Student: The target is a TonB-dependent receptor from Gammaproteobacteria, possibly just one domain: MSTTLSVYRLEMYNRRMRDPNDQERIILTGLQRTDGIELSSRALLTDEFSLRGGIGLQDAKYVEADASEQGKRPTNVSRLNGELFVAYQSASDGWFGETGFVAVGDRYADRTNTTKLPGYARFDARLGYQWQAWRTQLSVENLLDKDYYLSATSSTQIQPGAPREFYLTASYQF

The starting design is an 81-residue minibinder: MIEKERVFEFDPEYSADSAREAIAERLTELLEDAAEDIEEGLAPGPKSKEIELQLRLSPYKDGRVRFSIRLTADFEFDEDD

The predicted pose of the binder on its target:
């Protein structure tokens, strides 16, 4: 069993912002800060079953920025995210598979926090078979075909998440 | 590592014959594009070799379907060259 806990503060200084005394001037005194806690773990439940997962909590904000952005959450940053996957792997030739989810809390599309992107959870699964030199696998990403937003560069430039996707993979080891 | 990929999309009005022809053409181009590189990768006598073929199908809610074919060849060699 391997587990990591992180408690951190990340600061990005010398960010561009408008001079409060001259709106046509840009100065490099902007500051962005993220305080966070991350927990991740990987555990062998049995010889054939394993679990991996993580959870992140973060408080990100523009500490020094233009007035309309001051104290606001940076774009595309959630306050909560997590993932959990359960995997099966036969000890020899045989079946293998994995299923789980990735979840992301709400986010904002813009620096003034006027357009919110809703939170989402995406479920993925794969199932395959290993036989001698052959390995075959069927994978489905976004199993429930959820509509979600991946990111945004502005309130009018929003990137949708991919639909449900099917992957059929075959490999051979010489 | 060798990696080659071909992508194409079907709209709802594509005929089955046209789709089959497009898939066959893309696969043929992929194999021809990769053949010399794969032969060169095999010639040095790598310790192990793996070839993988992946088909990806992405149906969109507006009826378009994106299809891709990817071929990957991965070669491992002895460490003391």

Where do they meet?

Tutor: The binder's second strand lies alongside the target's C-terminal strand, Glu165 to Phe174. Binder residues 49, 51, 53, 55 and 57 form backbone hydrogen bonds with it, while the side chains between them meet target Ser171, Thr169, Tyr167 and Glu165. All structures and binding effects here are computed, not measured.

Student: What does p.Lys49Glu + p.Leu55Asn + p.Pro59Asp do?

Tutor: Predicted binding is greatly reduced. Binder Lys49, Leu55 and Pro59 originally rest against target Phe174, Leu168 and Phe166, respectively; the variant cannot be placed reliably. Acidic or polar replacements probably suit these hydrophobic partners poorly, though no single substitution can be blamed.

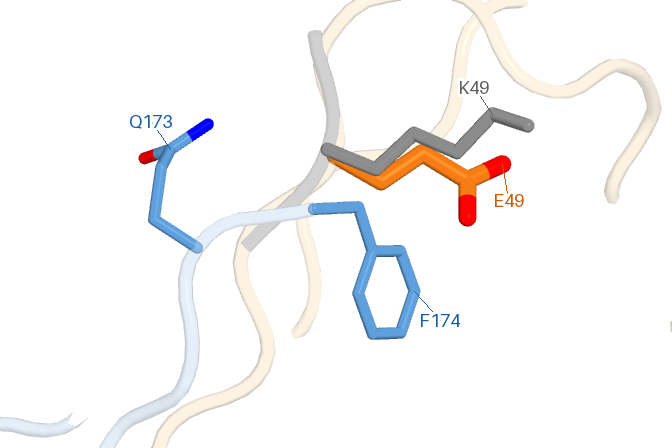
Binder p.Lys49Glu is shown near target Gln173 and Phe174, with the old side chain gray, the new one orange and target residues blue. These views use one predicted model apiece and draw its polar contacts as dashes; some don't hold up in repeat predictions, and the text doesn't count them.

Student: Back on the starting design, what about p.Ile51Met + p.Gln54Phe?

Tutor: It gives a large predicted loss. Binder Ile51 touches target Phe174, and binder Gln54 lies against target Tyr167 while hydrogen bonding to Thr169. Phenylalanine cannot supply that bond, which may matter, but no dependable complex emerges to inspect.

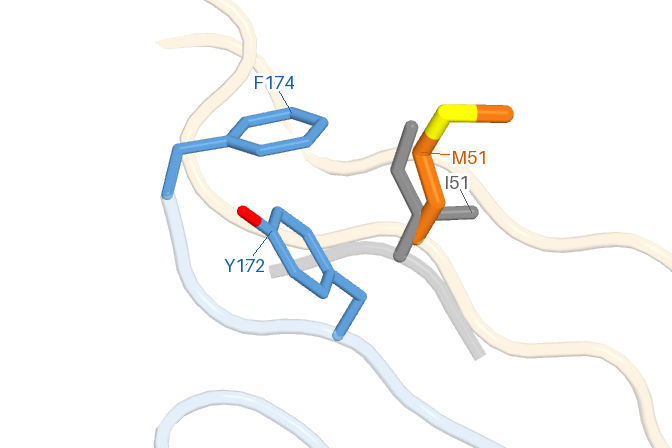
Binder p.Ile51Met is shown with target Tyr172 and Phe174.

Student: And p.Leu55Lys + p.Leu57Ala?

Tutor: This step is predicted to diminish binding sharply. The binder's leucines cover target Leu168 and Phe166, and after the change its position is uncertain. A charge beside a hydrophobic patch, a shortened side chain, or both could be responsible.

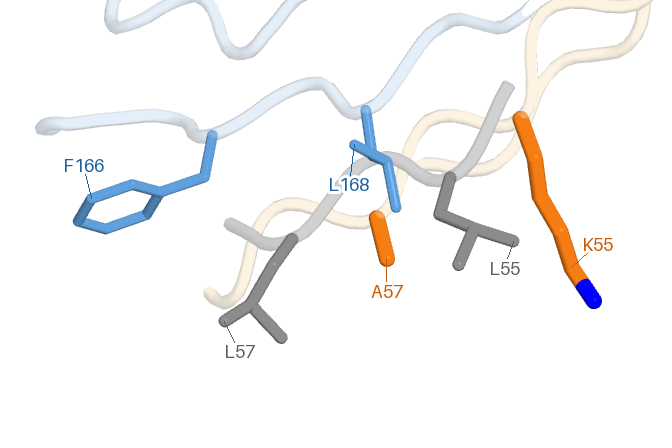
Binder p.Leu55Lys + p.Leu57Ala appears beside target Phe166 and Leu168.

Student: How does p.Leu53Thr + p.Arg56Leu + p.Tyr60Gln fare?

Tutor: Predicted binding falls steeply, with no clear docking arrangement. Originally, binder Leu53 pairs with the backbone of target Ala170, and binder Tyr60 leans on target Pro163. Binder Arg56 makes a salt bridge to target Glu165 and a hydrogen bond to Tyr167. Leucine's side chain can make neither, one plausible cost.

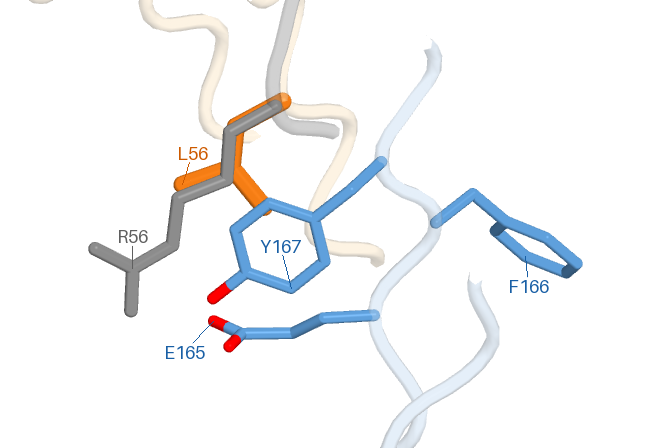
Binder p.Arg56Leu is drawn with target Glu165, Phe166 and Tyr167.

Student: What follows from p.Gln54Arg + p.Leu57Arg + p.Lys61Glu?

Tutor: A large predicted loss, and no trustworthy complex. Lys61, in a binder loop, forms a salt bridge with target Asp147, which glutamate could repel. The arginines may also fit poorly where binder Gln54 meets target Thr169 and binder Leu57 meets target Phe166.

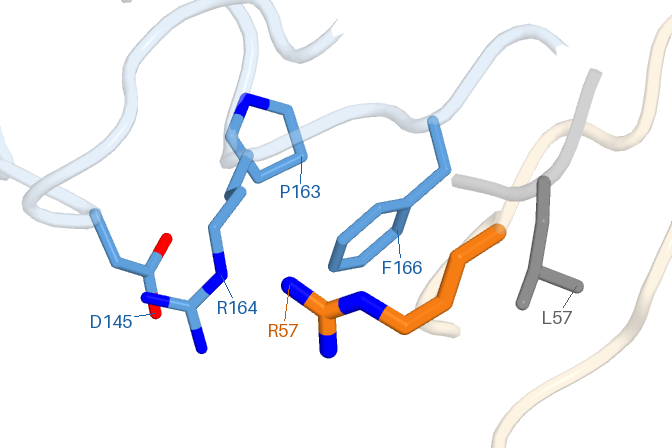
Binder p.Leu57Arg is shown with target Asp145, Pro163, Arg164 and Phe166.

Student: What about p.Glu52Ala + p.Leu55Ile + p.Leu57Asn?

Tutor: Predicted binding is much reduced, and the new contacts are unresolved. Alanine shortens the binder side chain lying across target Thr169 and Ser171, isoleucine changes the shape offered to Leu168, and asparagine brings polarity toward Phe166. Any of these might contribute.

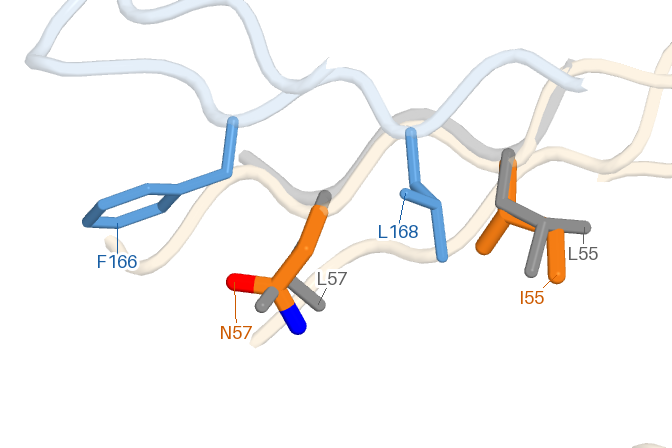
Binder p.Leu55Ile + p.Leu57Asn appears with target Phe166 and Leu168.

Student: And p.Lys49Arg + p.Ser58Thr?

Tutor: Predicted binding is essentially unchanged, so the start remains the best design so far. Binder Arg49 keeps the backbone bonds to target Gln173 and Phe174 but loses the packing against Phe174. Binder Thr58 retains a hydroxyl and the hydrogen bond to target Glu165, and also reaches Pro163.

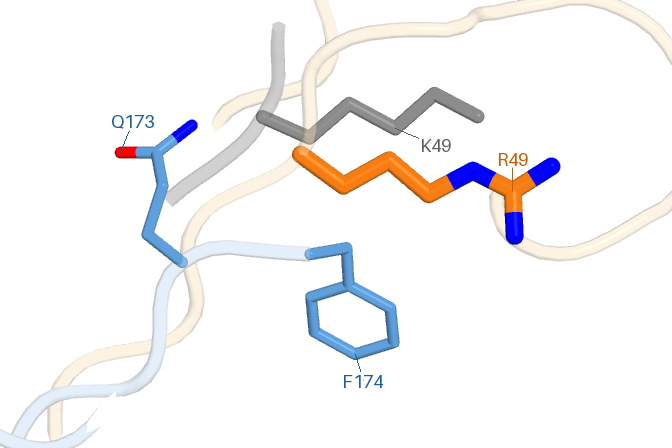
Binder p.Lys49Arg is drawn beside target Gln173 and Phe174.

Student: What happens with p.Glu50Ala + p.Glu52Val + p.Leu53Tyr?

Tutor: The predicted loss is large, leaving the binder without a convincing placement. Both binder glutamates originally contact target Ser171, Glu50 through a hydrogen bond. Nonpolar replacements may suit that polar surface badly, or tyrosine may disturb the pairing with target Ala170.

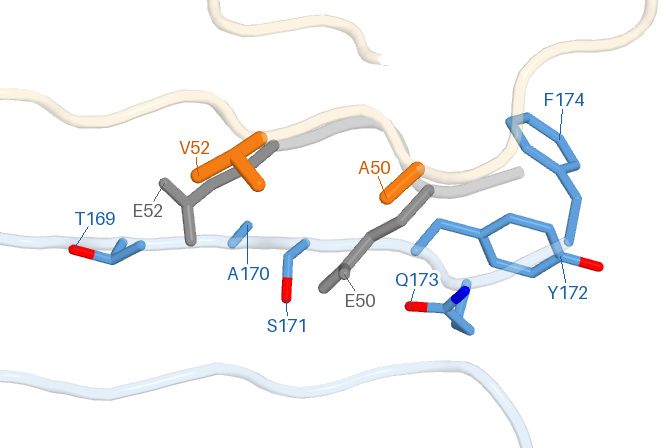
Binder p.Glu50Ala + p.Glu52Val is shown along target Thr169 through Phe174.

Student: How about p.Asp17Glu + p.Leu57Ala + p.Ser58Thr?

Tutor: Predicted binding holds about level, and nothing is carried forward. Binder helix position 17 has no lasting target contact either way. Binder Ala57 keeps its backbone bond to target Phe166 without the packing, while Thr58 again reaches target Pro163. This points toward p.Leu55Lys in the earlier loss involving Ala57, unless the accompanying substitutions compensate here.

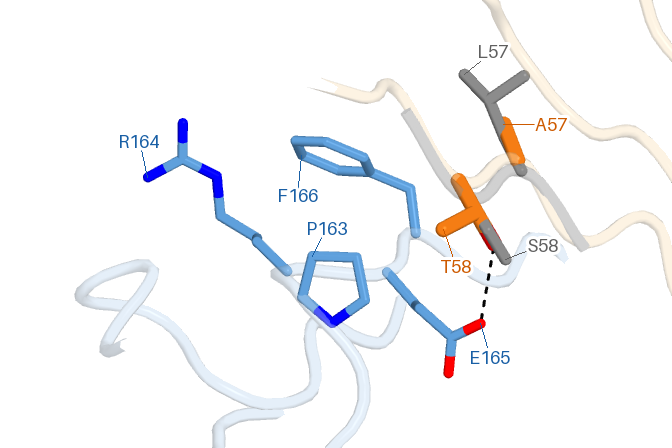
Binder p.Leu57Ala + p.Ser58Thr appears with target Pro163 through Phe166.

Student: What does p.Gln54Leu + p.Leu55Phe + p.Tyr60Glu give?

Tutor: It is predicted to diminish binding greatly, with no reliable geometry. Leucine cannot replace binder Gln54's hydrogen bond to target Thr169, phenylalanine may crowd target Leu168, and glutamate removes the ring against target Pro163. Their effects cannot be separated.

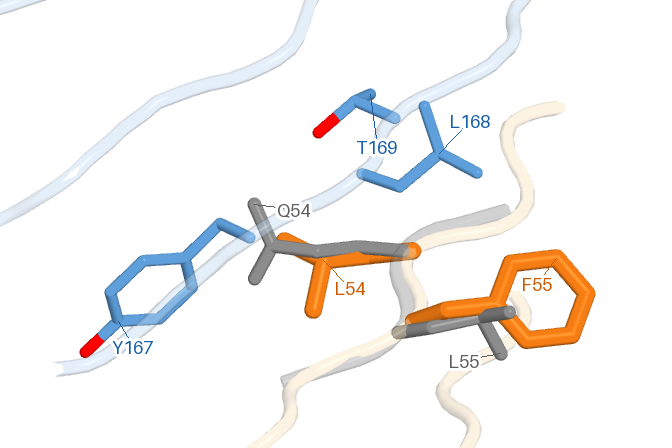
Binder p.Gln54Leu + p.Leu55Phe is drawn with target Tyr167, Leu168 and Thr169.

Student: And p.Leu53Met + p.Leu55Met?

Tutor: There is no appreciable predicted change, so the leucines stay. Both methionines preserve the backbone bonds to target Ala170 and Leu168, although binder Met55 no longer nestles against Leu168. Flexible hydrophobic side chains seem compatible with the pairing.

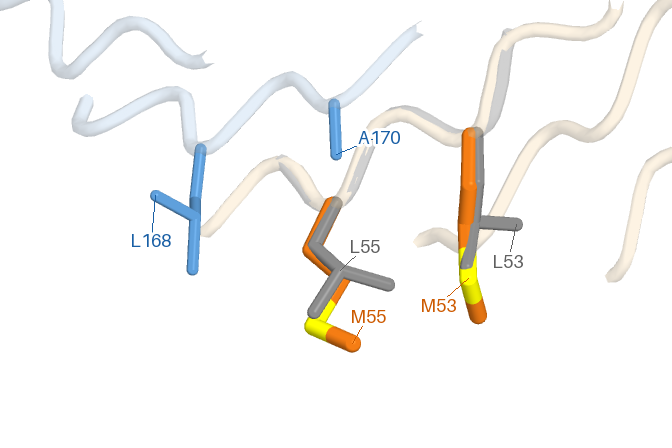
Binder p.Leu53Met + p.Leu55Met is shown beside target Leu168 and Ala170.

Student: What about p.Arg56Lys + p.Phe77Tyr?

Tutor: Predicted binding is greatly improved, making this the best design so far. Binder Lys56 keeps the salt bridge to target Glu165 and lies against both Glu165 and Tyr167, giving up arginine's hydrogen bond to Tyr167. Binder Ser48 gains a hydrogen bond to target Gln173. Binder loop position 77 has no persistent target contact before or after. The smaller cation may fit better, but an indirect effect of Tyr77 remains possible.

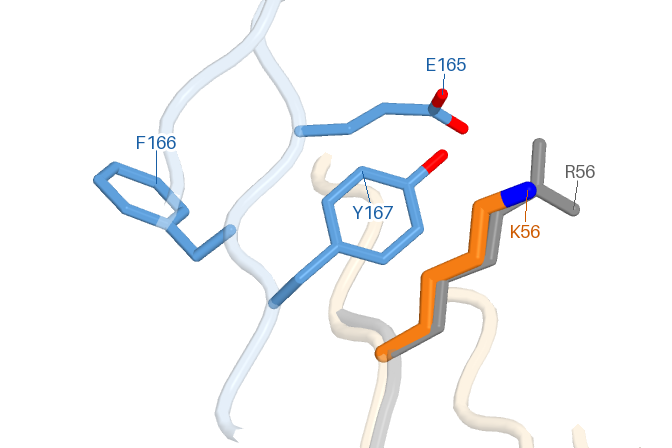
Binder p.Arg56Lys appears with target Glu165, Phe166 and Tyr167.

Student: On that design, what does p.Phe10Met + p.Lys49Arg + p.Ser58Thr do?

Tutor: It brings a predicted gain, and all three substitutions are kept. Binder Arg49 maintains pairing and packing with target Phe174, trading the Gln173 bond for another to Phe174's backbone. Binder Thr58 adds contact with target Pro163. Elsewhere, binder Leu42 meets target Phe174, binder Glu50 regains its bond to target Ser171, and binder Lys61 loses one to target Asp145's backbone.

Position 10, in the binder's first strand, makes no steady target contact either way. Since the other two substitutions are neutral together on the starting design, the gain may depend on Met10 or on the new background.

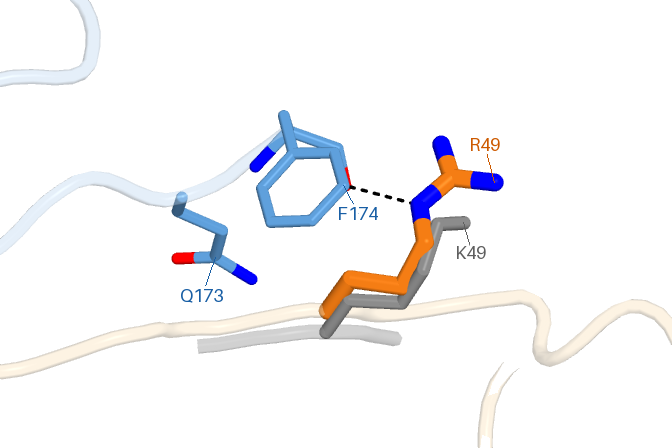
Binder p.Lys49Arg is shown with target Gln173 and Phe174.

Student: How does p.Glu50Thr + p.Ile51Leu + p.Leu57Val compare?

Tutor: Predicted binding roughly matches the best design so far, which stands. Binder Thr50 loses the hydrogen bond to target Ser171 and only grazes the strand. Binder Leu51 and Val57 keep their backbone bonds to target Tyr172 and Phe166, and Leu51 still touches target Phe174, as befits a similar hydrophobic side chain.

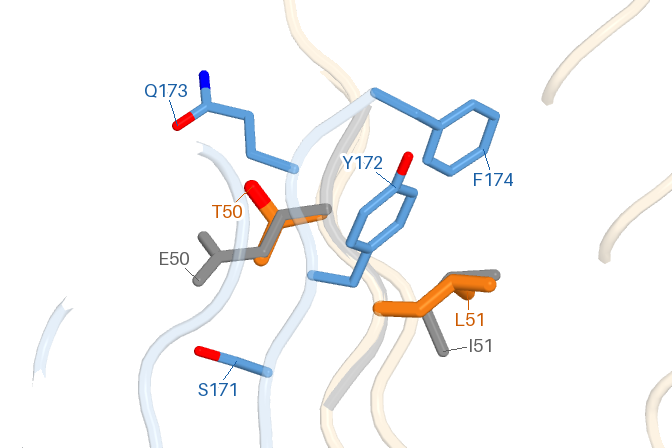
Binder p.Glu50Thr + p.Ile51Leu is drawn along target Ser171 through Phe174.

Student: And p.Glu50Thr + p.Leu57Val?

Tutor: Predicted binding is again about unchanged, and neither is kept. Binder Thr50 merely brushes target Ser171 through Gln173, while binder Val57 stays paired with target Phe166. The Ser171 hydrogen bond appears dispensable here, and comparison with the previous step suggests isoleucine and leucine serve equally at binder position 51.

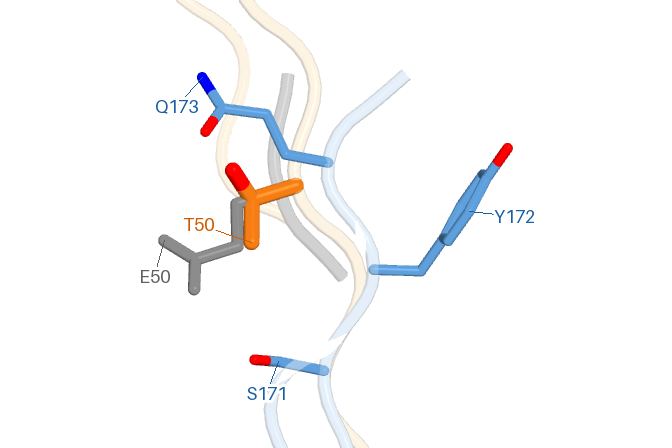
Binder p.Glu50Thr appears beside target Ser171, Tyr172 and Gln173.

Student: Which design is best overall?

Tutor: The one carrying p.Phe10Met + p.Lys49Arg + p.Arg56Lys + p.Ser58Thr + p.Phe77Tyr, with a confidently modelled interface and a large predicted gain over the start: MIEKERVFEMDPEYSADSAREAIAERLTELLEDAAEDIEEGLAPGPKSREIELQLKLTPYKDGRVRFSIRLTADFEYDEDD

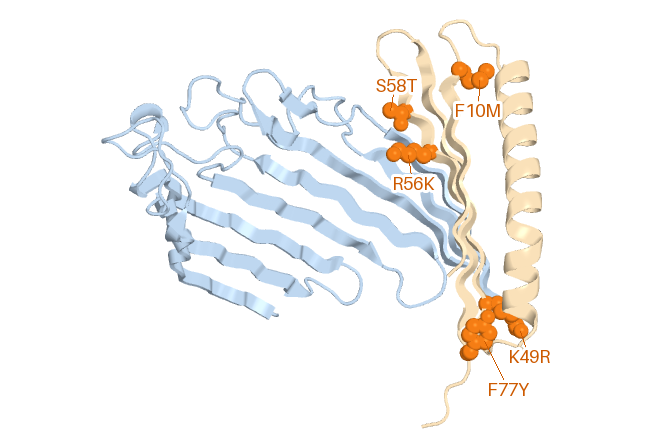
The whole final complex shows the target in pale blue and the binder in pale orange, with side chains that differ from the start as orange spheres.

Student: What does this target want from a binder?

Tutor: The predictions favor a strand paired with the target's C-terminal strand through binder positions 49, 51, 53, 55 and 57. Nonaromatic hydrophobic side chains suit the last four: isoleucine or leucine at 51, leucine or methionine at 53 and 55, and leucine, valine or alanine at 57.

They also favor binder lysines at 56 and 61, opposite target Glu165 and Asp147, a small hydroxyl side chain at 58, and glutamine at 54 for target Thr169. In the best design, binder Leu42, Arg49 and Ile51 gather around target Phe174, while binder Pro59 and Tyr60 cover target Phe166 and Pro163.

They disfavor combinations that put charged or polar residues at binder positions 55 or 57, aromatic rings at 53 through 55, or remove the positive charge at 56 or 61. Each of those predicted losses involves several substitutions, so the cautions apply most firmly to the combinations.